# Fitting a minibinder to a Providencia antirestriction protein

A phenylalanine sits partway along a helix of an antirestriction protein from Providencia, its ring flanked by methionine, leucine and valine. That greasy stretch was part of the target site for a 92-residue helical minibinder. Every structure and binding outcome here came from computer prediction, with nothing measured at the bench.

Target sequence: MITSPNGFMDDVSAQEAGIIVTLMMLSHFSFVTYEKGHEAECERISAYFHQLRDFIFTLPTGSQTKILNAID

Starting binder: NDIIRAILAIAFKRGPGSGSRRKAYKKYLKKDPKSSSKKRKSLSSPAARKKLIKLLTDTASDFKSLLKKYPDPAFDIVKKFLPIIEELIKMI

Backbone model:
Amino acid sequence: MITSPNGFMDDVSAQEAGIIVTLMMLSHFSFVTYEKGHEAECERISAYFHQLRDFIFTLPTGSQTKILNAID
Amino acid sequence: NDIIRAILAIAFKRGPGSGSRRKAYKKYLKKDPKSSSKKRKSLSSPAARKKLIKLLTDTASDFKSLLKKYPDPAFDIVKKFLPIIEELIKMI
């Protein structure tokens, strides 16, 4: 169990943490590749974003909420 | 784990820099007009875990390639995330 000053990460599993960090990184890479005009890379990153999103929707509602709240 | 907690705190503070873009990503993740709402699989199922490990591993591998192909300072913050993602994959 992970404890934080804000308390919102107290019961995040390794699976949930991995999804959260990857979403943050995908978001940043998508922004930078778009700004720099790297279209093929931007499209590939978008494909990973879609796959991860589809995977998230197969999870229990509690896990989905936890992940979405962490990236807010 | 202090490392995991620190990275998530950094991600909260130093998001992509565009509130409008971050809000759009959040809205996109919430909205799924075709998603089945019937039964959801547990993260602990062998199939779900295997699929997640592969997805995160493939993503991390592509990001490593991107960083080598485009040595641009704009990507420096994501270099800190890669070792953490790889470590989290081992914990899954």
């Amino acid at each position: 169990m992970i404890t934080s000053p804000n308390g919102f990460m107290d019961d995040v599993s390794a699976q949930e943490a991995g999804i959260i960090v990857t979403l943050m990184m995908l978001s940043h890479f998508s922004f930078v590749t778009y700004e720099k005009g790297h279209e093929a890379e931007c499209e590939r990153i978008s494909a990973y974003f879609h796959q991860l999103r589809d995977f998230i929707f197969t999870l229990p509602t509690g896990s989905q909420t936890k992940i979405l709240n962490a990236i807010d | 784990n202090d490392i995991i907690r620190a990275i998530l705190a950094i991600a909260f503070k130093r998001g992509p820099g565009s509130g409008s873009r971050r809000k759009a990503y959040k809205k996109y993740l919430k909205k799924d007009p075709k998603s089945s709402s019937k039964k959801r699989k547990s993260l602990s199922s062998p199939a779900a875990r295997k699929k997640l490990i592969k997805l995160l591993t493939d993503t991390a591998s592509d990001f490593k390639s991107l960083l080598k192909k485009y040595p641009d300072p704009a990507f420096d913050i994501v270099k800190k995330f890669l070792p953490i993602i790889e470590e989290l994959i081992k914990m899954i």

The ring belongs to the target's Phe29. In the starting model, the binder's third and fourth helices lay along this face, from the target's Gln15 and Phe55 at one end to its His38 and Glu41 at the other. Each variant carried mutations in the binder and was compared with the baseline, the best design up to that point.

## 1. Asn1Phe and Ile92Asn

The model predicted impaired binding for Asn1Phe with Ile92Asn. Asn1 had only grazed the target's Ile2, while Ile92 had packed against its Ala14 and Gln15. A polar asparagine may have weakened that packing, but the variant could not be placed with confidence, so the cause stayed open.

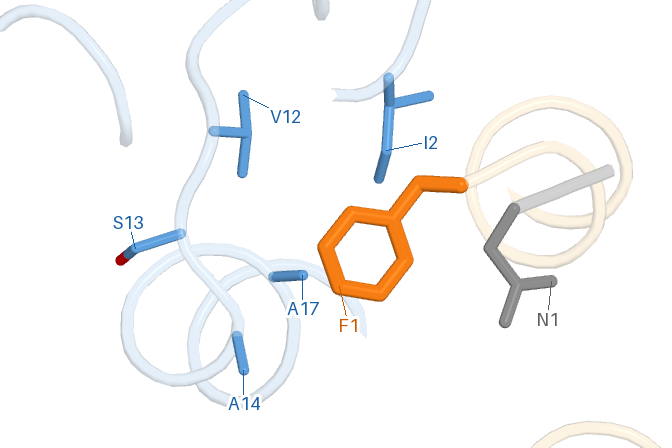
Asn1Phe, with the variant laid onto the earlier pose near target Ile2 and Val12 (old side chain gray, new one orange, target residues blue). In every panel, a dashed line is a polar contact in that particular model; the text goes by what most predictions agree on, which may be fewer bonds.

## 2. Asn1Tyr and Arg5Lys

Together, Asn1Tyr and Arg5Lys were predicted to disfavor binding. The original residues had just brushed the target's Ile2 and Ser4, and neither replacement found a lasting partner. Such marginal contacts do little to explain the decline.

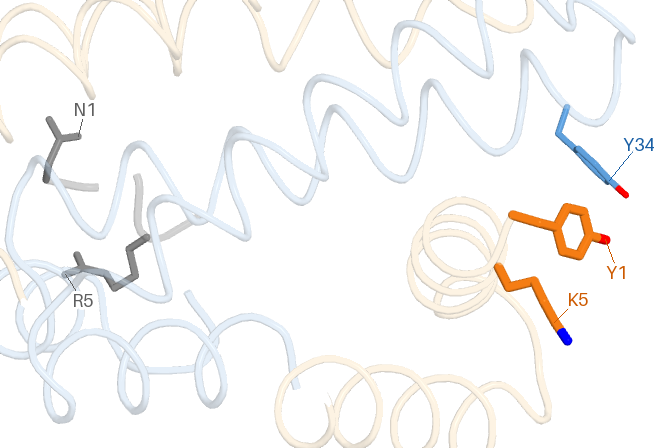
Asn1Tyr and Arg5Lys with target Tyr34, the old binder laid onto the new pose.

## 3. Arg5His and Met91Arg

One would expect the Arg5His and Met91Arg variant to bind about as tightly as the baseline. His5 packed against the target's Ser4 and Met9, going beyond arginine's light touch, while position 91 still only skimmed the target's Ala14. The added contact brought no net gain, and the starting design remained the baseline.

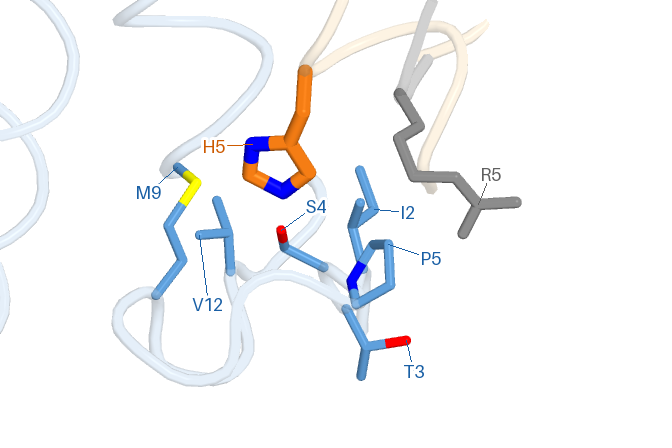
Arg5His near target Ser4 and Met9.

## 4. Arg5His

The binder bearing Arg5His alone was predicted to engage the target about as tightly as the baseline, and was not kept. This time the histidine merely grazed the target's Ile2 and Thr3. Its changing partners suggest a loose contact, and the matching outcomes imply that Met91Arg had mattered little too.

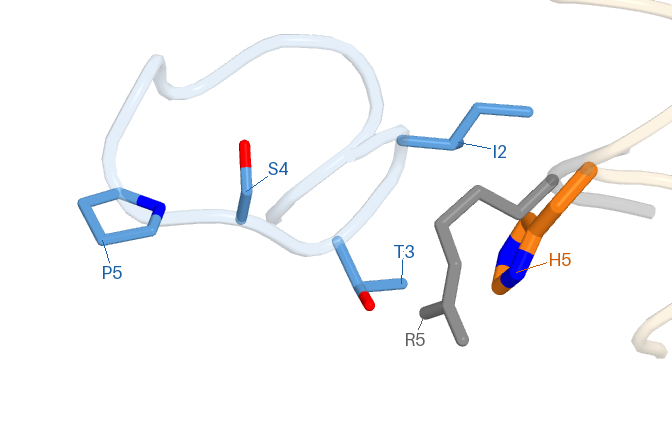
Arg5His near target Ile2 and Thr3.

## 5. Arg5Phe and Leu56His

Arg5Phe with Leu56His impaired predicted binding. Leu56, in the third helix, had rested on the target's Gly18 and Thr22. A glycine leaves a shallow spot that a neighboring helix can fill with a nonpolar side chain, and a polar ring may fit it poorly. With two mutations and no reliable pose, that is only a guess.

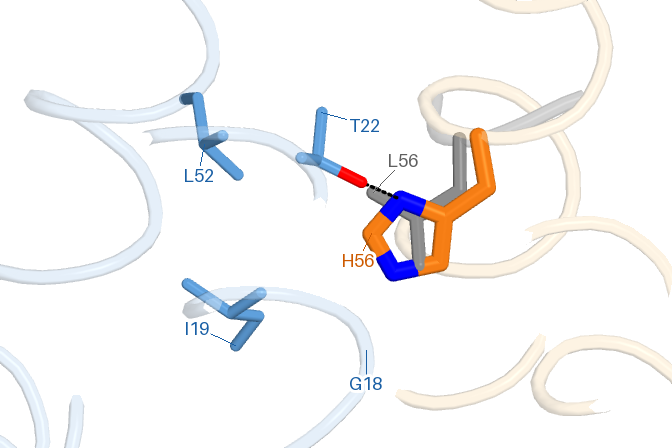
Leu56His by target Gly18, Ile19 and Thr22.

## 6. Asn1Ser and Phe75Tyr

In the model, Asn1Ser with Phe75Tyr favored binding, and both entered the baseline. Tyr75, in the loop before the fourth helix, kept phenylalanine's packing on the target's Phe29, Val32 and Thr33 and added a hydrogen bond to its His38. Tyrosine suits a place where a greasy patch meets a polar rim. Ser1 made no lasting contact, so Tyr75 is the likelier contributor, though it was never tested alone.

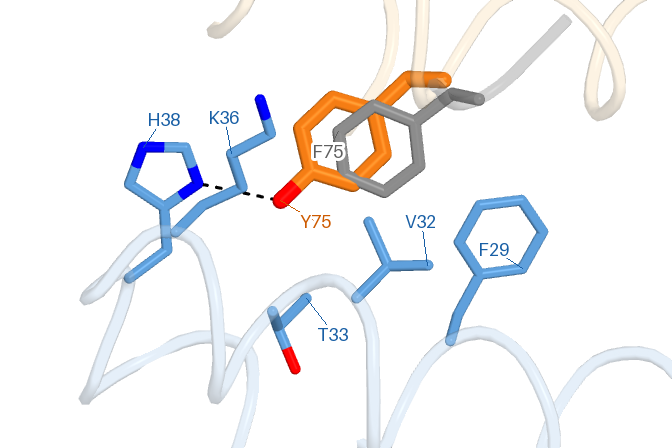
Phe75Tyr among target Phe29, Val32, Thr33 and His38.

## 7. Pro16Ser and Leu29Asn

Pro16Ser with Leu29Asn would be expected to bind about as well as the baseline, and neither was carried forward. Ser16 gave up proline's contact with the target's His28. In the second helix, Asn29 only brushed the target's Arg53, where leucine had packed on Leu23, Phe49, Arg53 and Leu68. Either that packing contributed little or new contacts elsewhere made up for it.

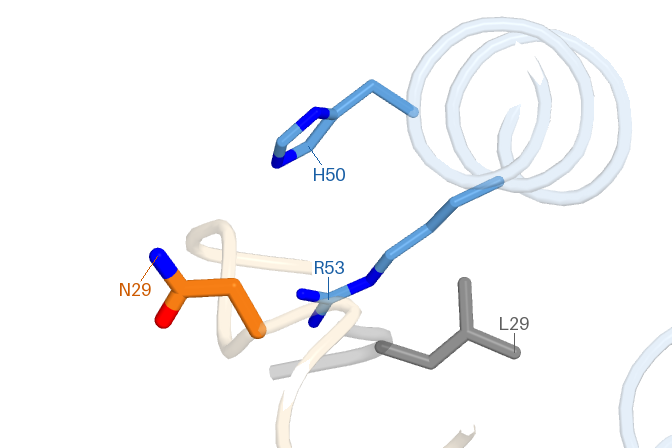
Leu29Asn near target His50 and Arg53, the old binder laid onto the new pose.

## 8. Ala9Leu and Phe81Tyr

The binder bearing Ala9Leu and Phe81Tyr matched the baseline in predicted binding and was set aside. Leu9 reached the target's Met9. In the fourth helix, Tyr81 preserved the ring's packing on the target's Val21, Met24 and Met25 and also met His28. Either aromatic ring apparently served this patch.

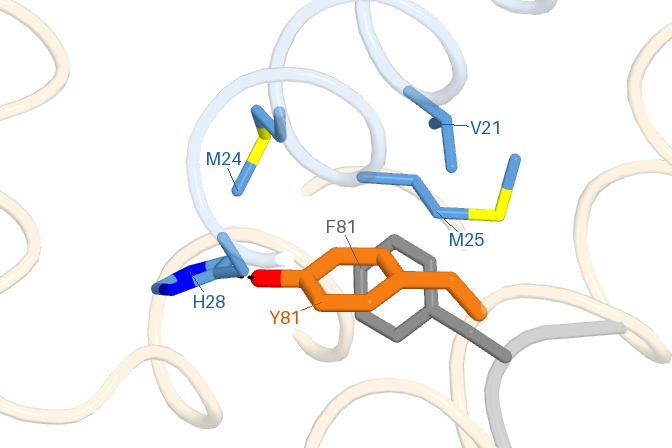
Phe81Tyr against target Val21, Met24, Met25 and His28.

## 9. Tyr25Leu and Leu52Tyr

The model returned weaker binding for Tyr25Leu with Leu52Tyr. Position 25 lost its contact with the target's Leu23. The binder's Leu52 had nestled among the target's Gln15, Ile19 and Phe55; tyrosine kept the last two and hydrogen-bonded to the backbone of Gly18 and Ile19, but the pose shifted. The bigger, more polar side chain may have fitted badly, although Tyr25Leu could share the responsibility.

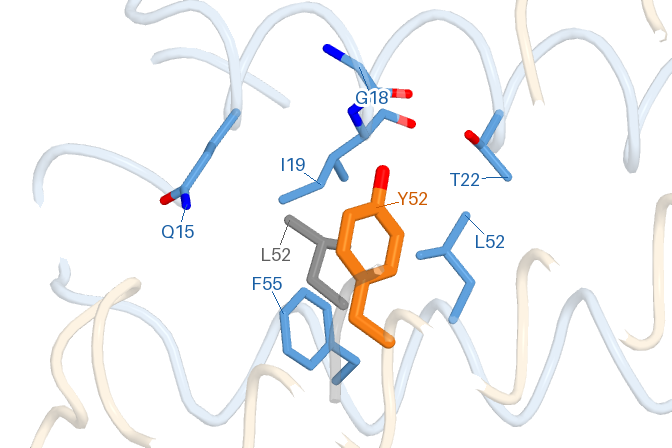
Leu52Tyr among target Gln15, Gly18, Ile19 and Phe55.

## 10. Phe63Val

Phe63Val, within the third helix, was predicted to favor binding and joined the baseline. Valine still packed on the target's Met25 and Phe29 but no longer reached Leu26. Meanwhile the binder's Thr59 gained contact with the target's Tyr48, and its Leu66 with the target's Phe29. The smaller side chain plausibly let the helix settle better against a surface already crowded with large residues.

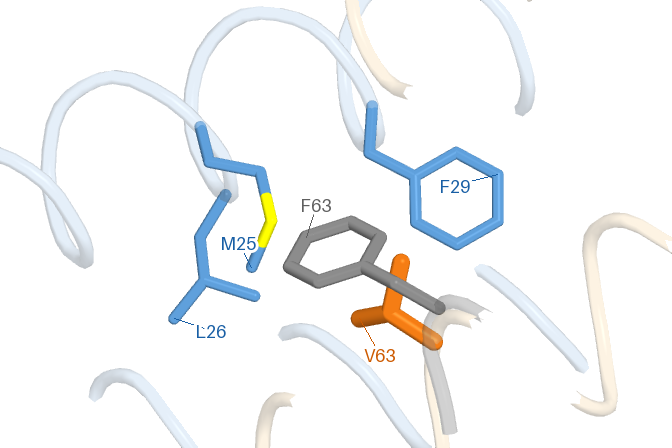
Phe63Val facing target Met25, Leu26 and Phe29.

## 11. Ala48Gln and Ala60Phe

One would expect the Ala48Gln and Ala60Phe variant to bind more tightly, and it became the baseline. Ala48 had hardly reached the target's Phe55. The longer glutamine packed on the target's Phe55 and Leu59, and hydrogen-bonded to the backbone of Thr58. Position 60 had no stable target contact before or after. Gln48 offers the clearer explanation, but the pose also moved, and Phe60 could have acted indirectly.

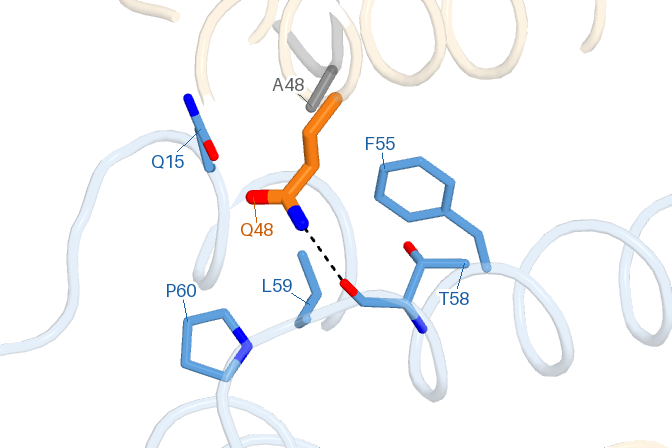
Ala48Gln beside target Phe55, Thr58 and Leu59.

## 12. Phe12Tyr and Asp32Tyr

With Phe12Tyr and Asp32Tyr, the binder was predicted to hold the target about as tightly as before, so the baseline stood. Phe12 had packed on the target's Phe8, Met9 and Ala70, and Asp32 had hydrogen-bonded to its His50. In a shifted pose, neither tyrosine held a contact, suggesting that these interactions were dispensable.

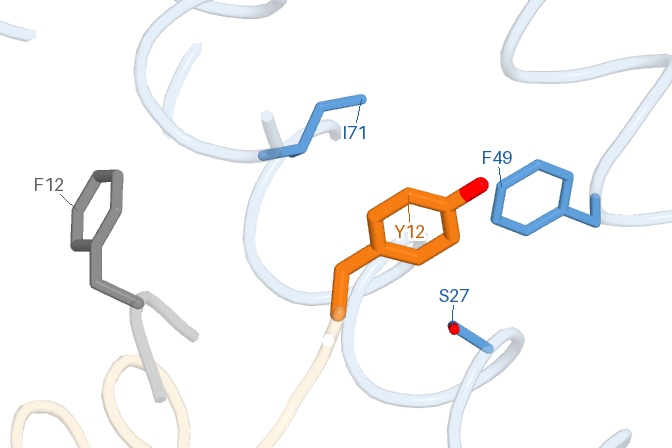
Phe12Tyr with target Ser27, Phe49 and Ile71, the old binder laid onto the new pose.

## 13. Val78Asn

For Val78Asn, the prediction was impaired binding. This fourth-helix valine had packed on the target's Met25, His28 and Phe29, and asparagine lost Met25. The two side chains are similar in size, so polarity is the likely problem: an amide pressed against a greasy surface gives up water and gets few hydrogen bonds in return.

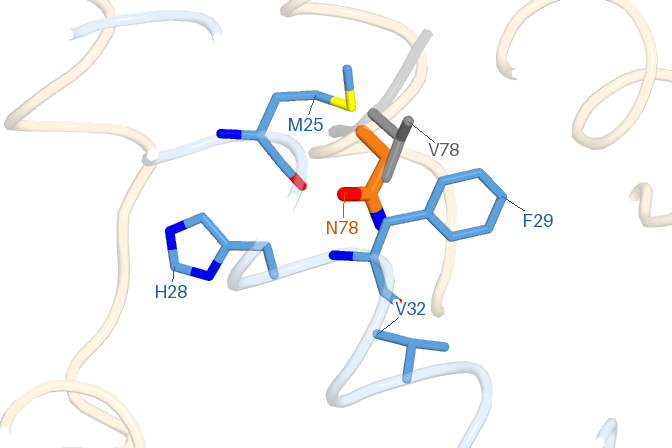
Val78Asn against target Met25, His28 and Phe29.

## 14. Arg5Lys and Gln48Met

Arg5Lys with Gln48Met disfavored binding in the model. Lys5 gained a salt bridge to the target's Asp10. Met48 still touched the target's Phe55 but lost Leu59 and the hydrogen bond to Thr58, which it has no amide to make. That fits a useful role for Gln48, although Arg5Lys had also appeared in an earlier weaker variant.

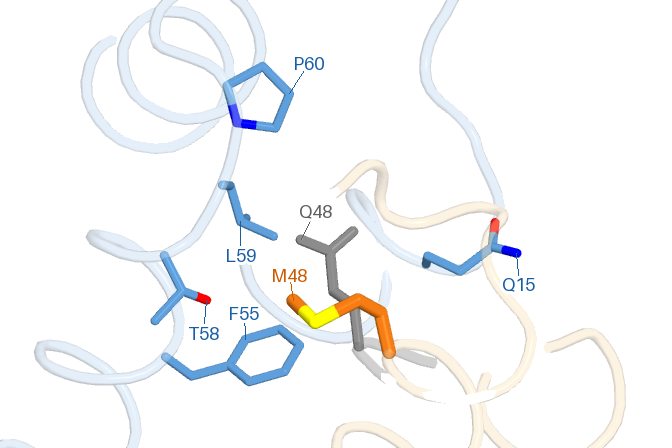
Gln48Met beside target Phe55, Thr58 and Leu59.

## 15. Leu52Lys

The Leu52Lys variant would be expected to bind far more weakly than the baseline. Lysine kept leucine's contacts with the target's Gln15, Ile19 and Phe55, and even added a hydrogen bond to Gln15, while the binder's Leu56 slipped off the target's Gly18. The probable cost was burying a charge in a mostly nonpolar pocket. As with tyrosine here, new hydrogen bonding did not rescue the variant.

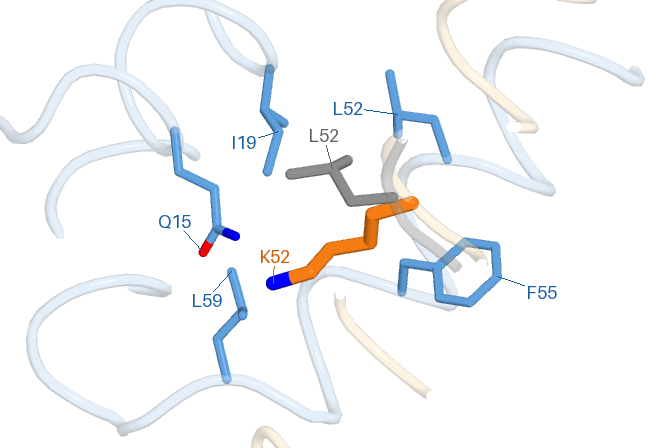
Leu52Lys among target Gln15, Ile19 and Phe55.

## 16. Asp32Ser and Leu67Phe

The binder bearing Asp32Ser and Leu67Phe was predicted to engage the target less tightly. Ser32 lost the hydrogen bond to the target's His50, while Phe67 packed on the target's Phe29 just as leucine had. Since the Asp32Tyr variant had shed the same bond without penalty, extra bulk at position 67 is a suspect, but the contacts do not settle it.

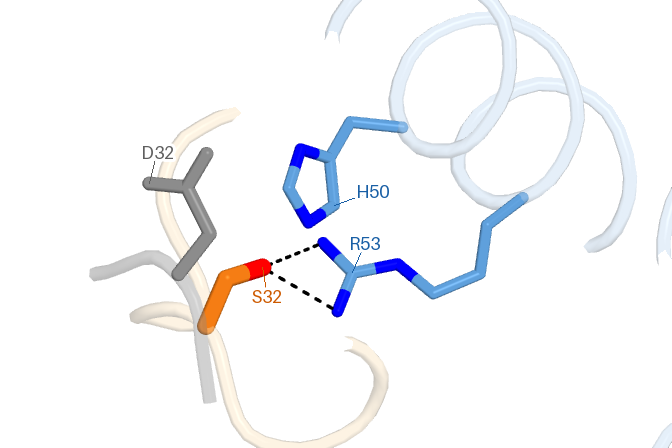
Asp32Ser near target His50 and Arg53.

## 17. Leu55Ile and Leu66Phe

The model predicted improved binding for Leu55Ile with Leu66Phe, and both were kept. Ile55 retained the target's Gln51 and Leu52 and added its Phe55. Phe66 stayed on the target's Phe29 but traded Arg44 and Ile45 for Thr33, His38 and Glu41 as the pose shifted. Both third-helix side chains may have fitted their surroundings better, and their contributions cannot be separated.

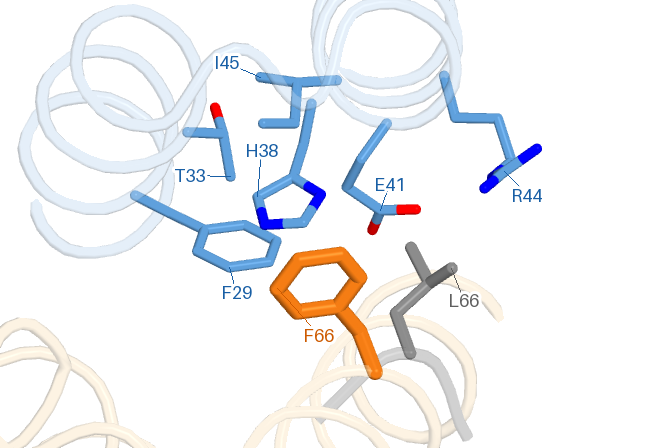
Leu66Phe among target Phe29, Thr33, His38 and Glu41.

## 18. Asp72Tyr and Ile92Val

Asp72Tyr with Ile92Val was computed to disfavor binding. The binder's Asp72 had formed a salt bridge with the target's Lys36, which the uncharged tyrosine exchanged for packing on His38. The shorter Val92 lost the target's Ala14, despite gaining a backbone hydrogen bond to Gln15. Either loss could have mattered, and the pose moved as well.

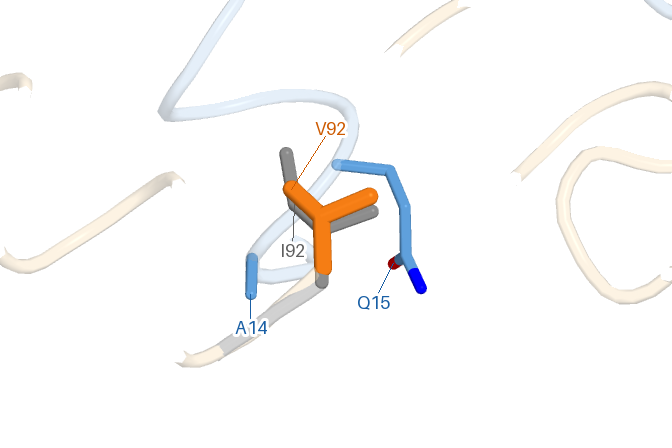
Ile92Val beside target Ala14 and Gln15.

## 19. Pro16Leu and Phe81Glu

One would expect Pro16Leu with Phe81Glu to bind more weakly than the baseline. Leu16 picked up the target's Met24, but Glu81 only grazed Met25, where the ring had covered the target's Val21, Met24, Met25 and His28. The pose shifted too. Tyrosine had been tolerated here, so replacing a broad ring with a charge is the likely cause.

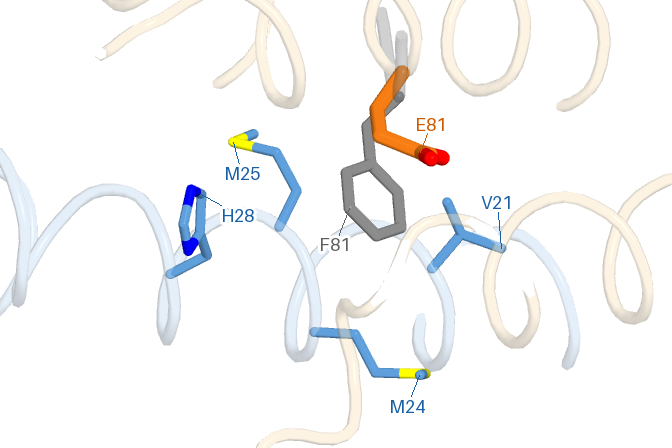
Phe81Glu near target Val21, Met24, Met25 and His28.

## The best design

Variant 17 was the overall best, with a confidently modelled interface and far better predicted binding than the starting design. It carried Asn1Ser, Ala48Gln, Leu55Ile, Ala60Phe, Phe63Val, Leu66Phe and Phe75Tyr.

Final binder: SDIIRAILAIAFKRGPGSGSRRKAYKKYLKKDPKSSSKKRKSLSSPAQRKKLIKILTDTFSDVKSFLKKYPDPAYDIVKKFLPIIEELIKMI

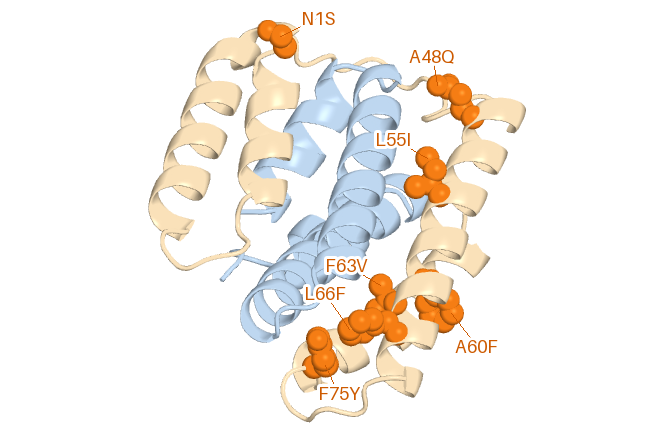
The whole final complex, with the target pale blue, the binder pale orange and the side chains that differ from the start as orange spheres.

## What this target wants

The predictions favor a largely nonpolar face on the binder's third and fourth helices. The clearest evidence came from single mutations: leucine over lysine at 52, against the target's Ile19 and Phe55, and valine at both 63 and 78, against its Met25 and Phe29.

Paired mutations point, less firmly, to an aromatic ring at 81 over the target's Val21 and Met24, isoleucine at 55 and 92, and leucine at 56. They also support Phe66 and Tyr75 around the target's Phe29, though Tyr75's hydrogen bond was absent from the final model. Polar side chains were favored at the rim, where the binder's Gln48 reached the target's Thr58 and its Asp72 paired with the target's Lys36. The binder's Asp62 also kept its salt bridge to the target's Arg44, but was never varied.

The predictions argue against putting charges or amides into the greasy core, and against a bulky ring at 63. Contacts from the binder's first two helices came and went with the pose, and an extra hydrogen bond or salt bridge was no guarantee of better predicted binding.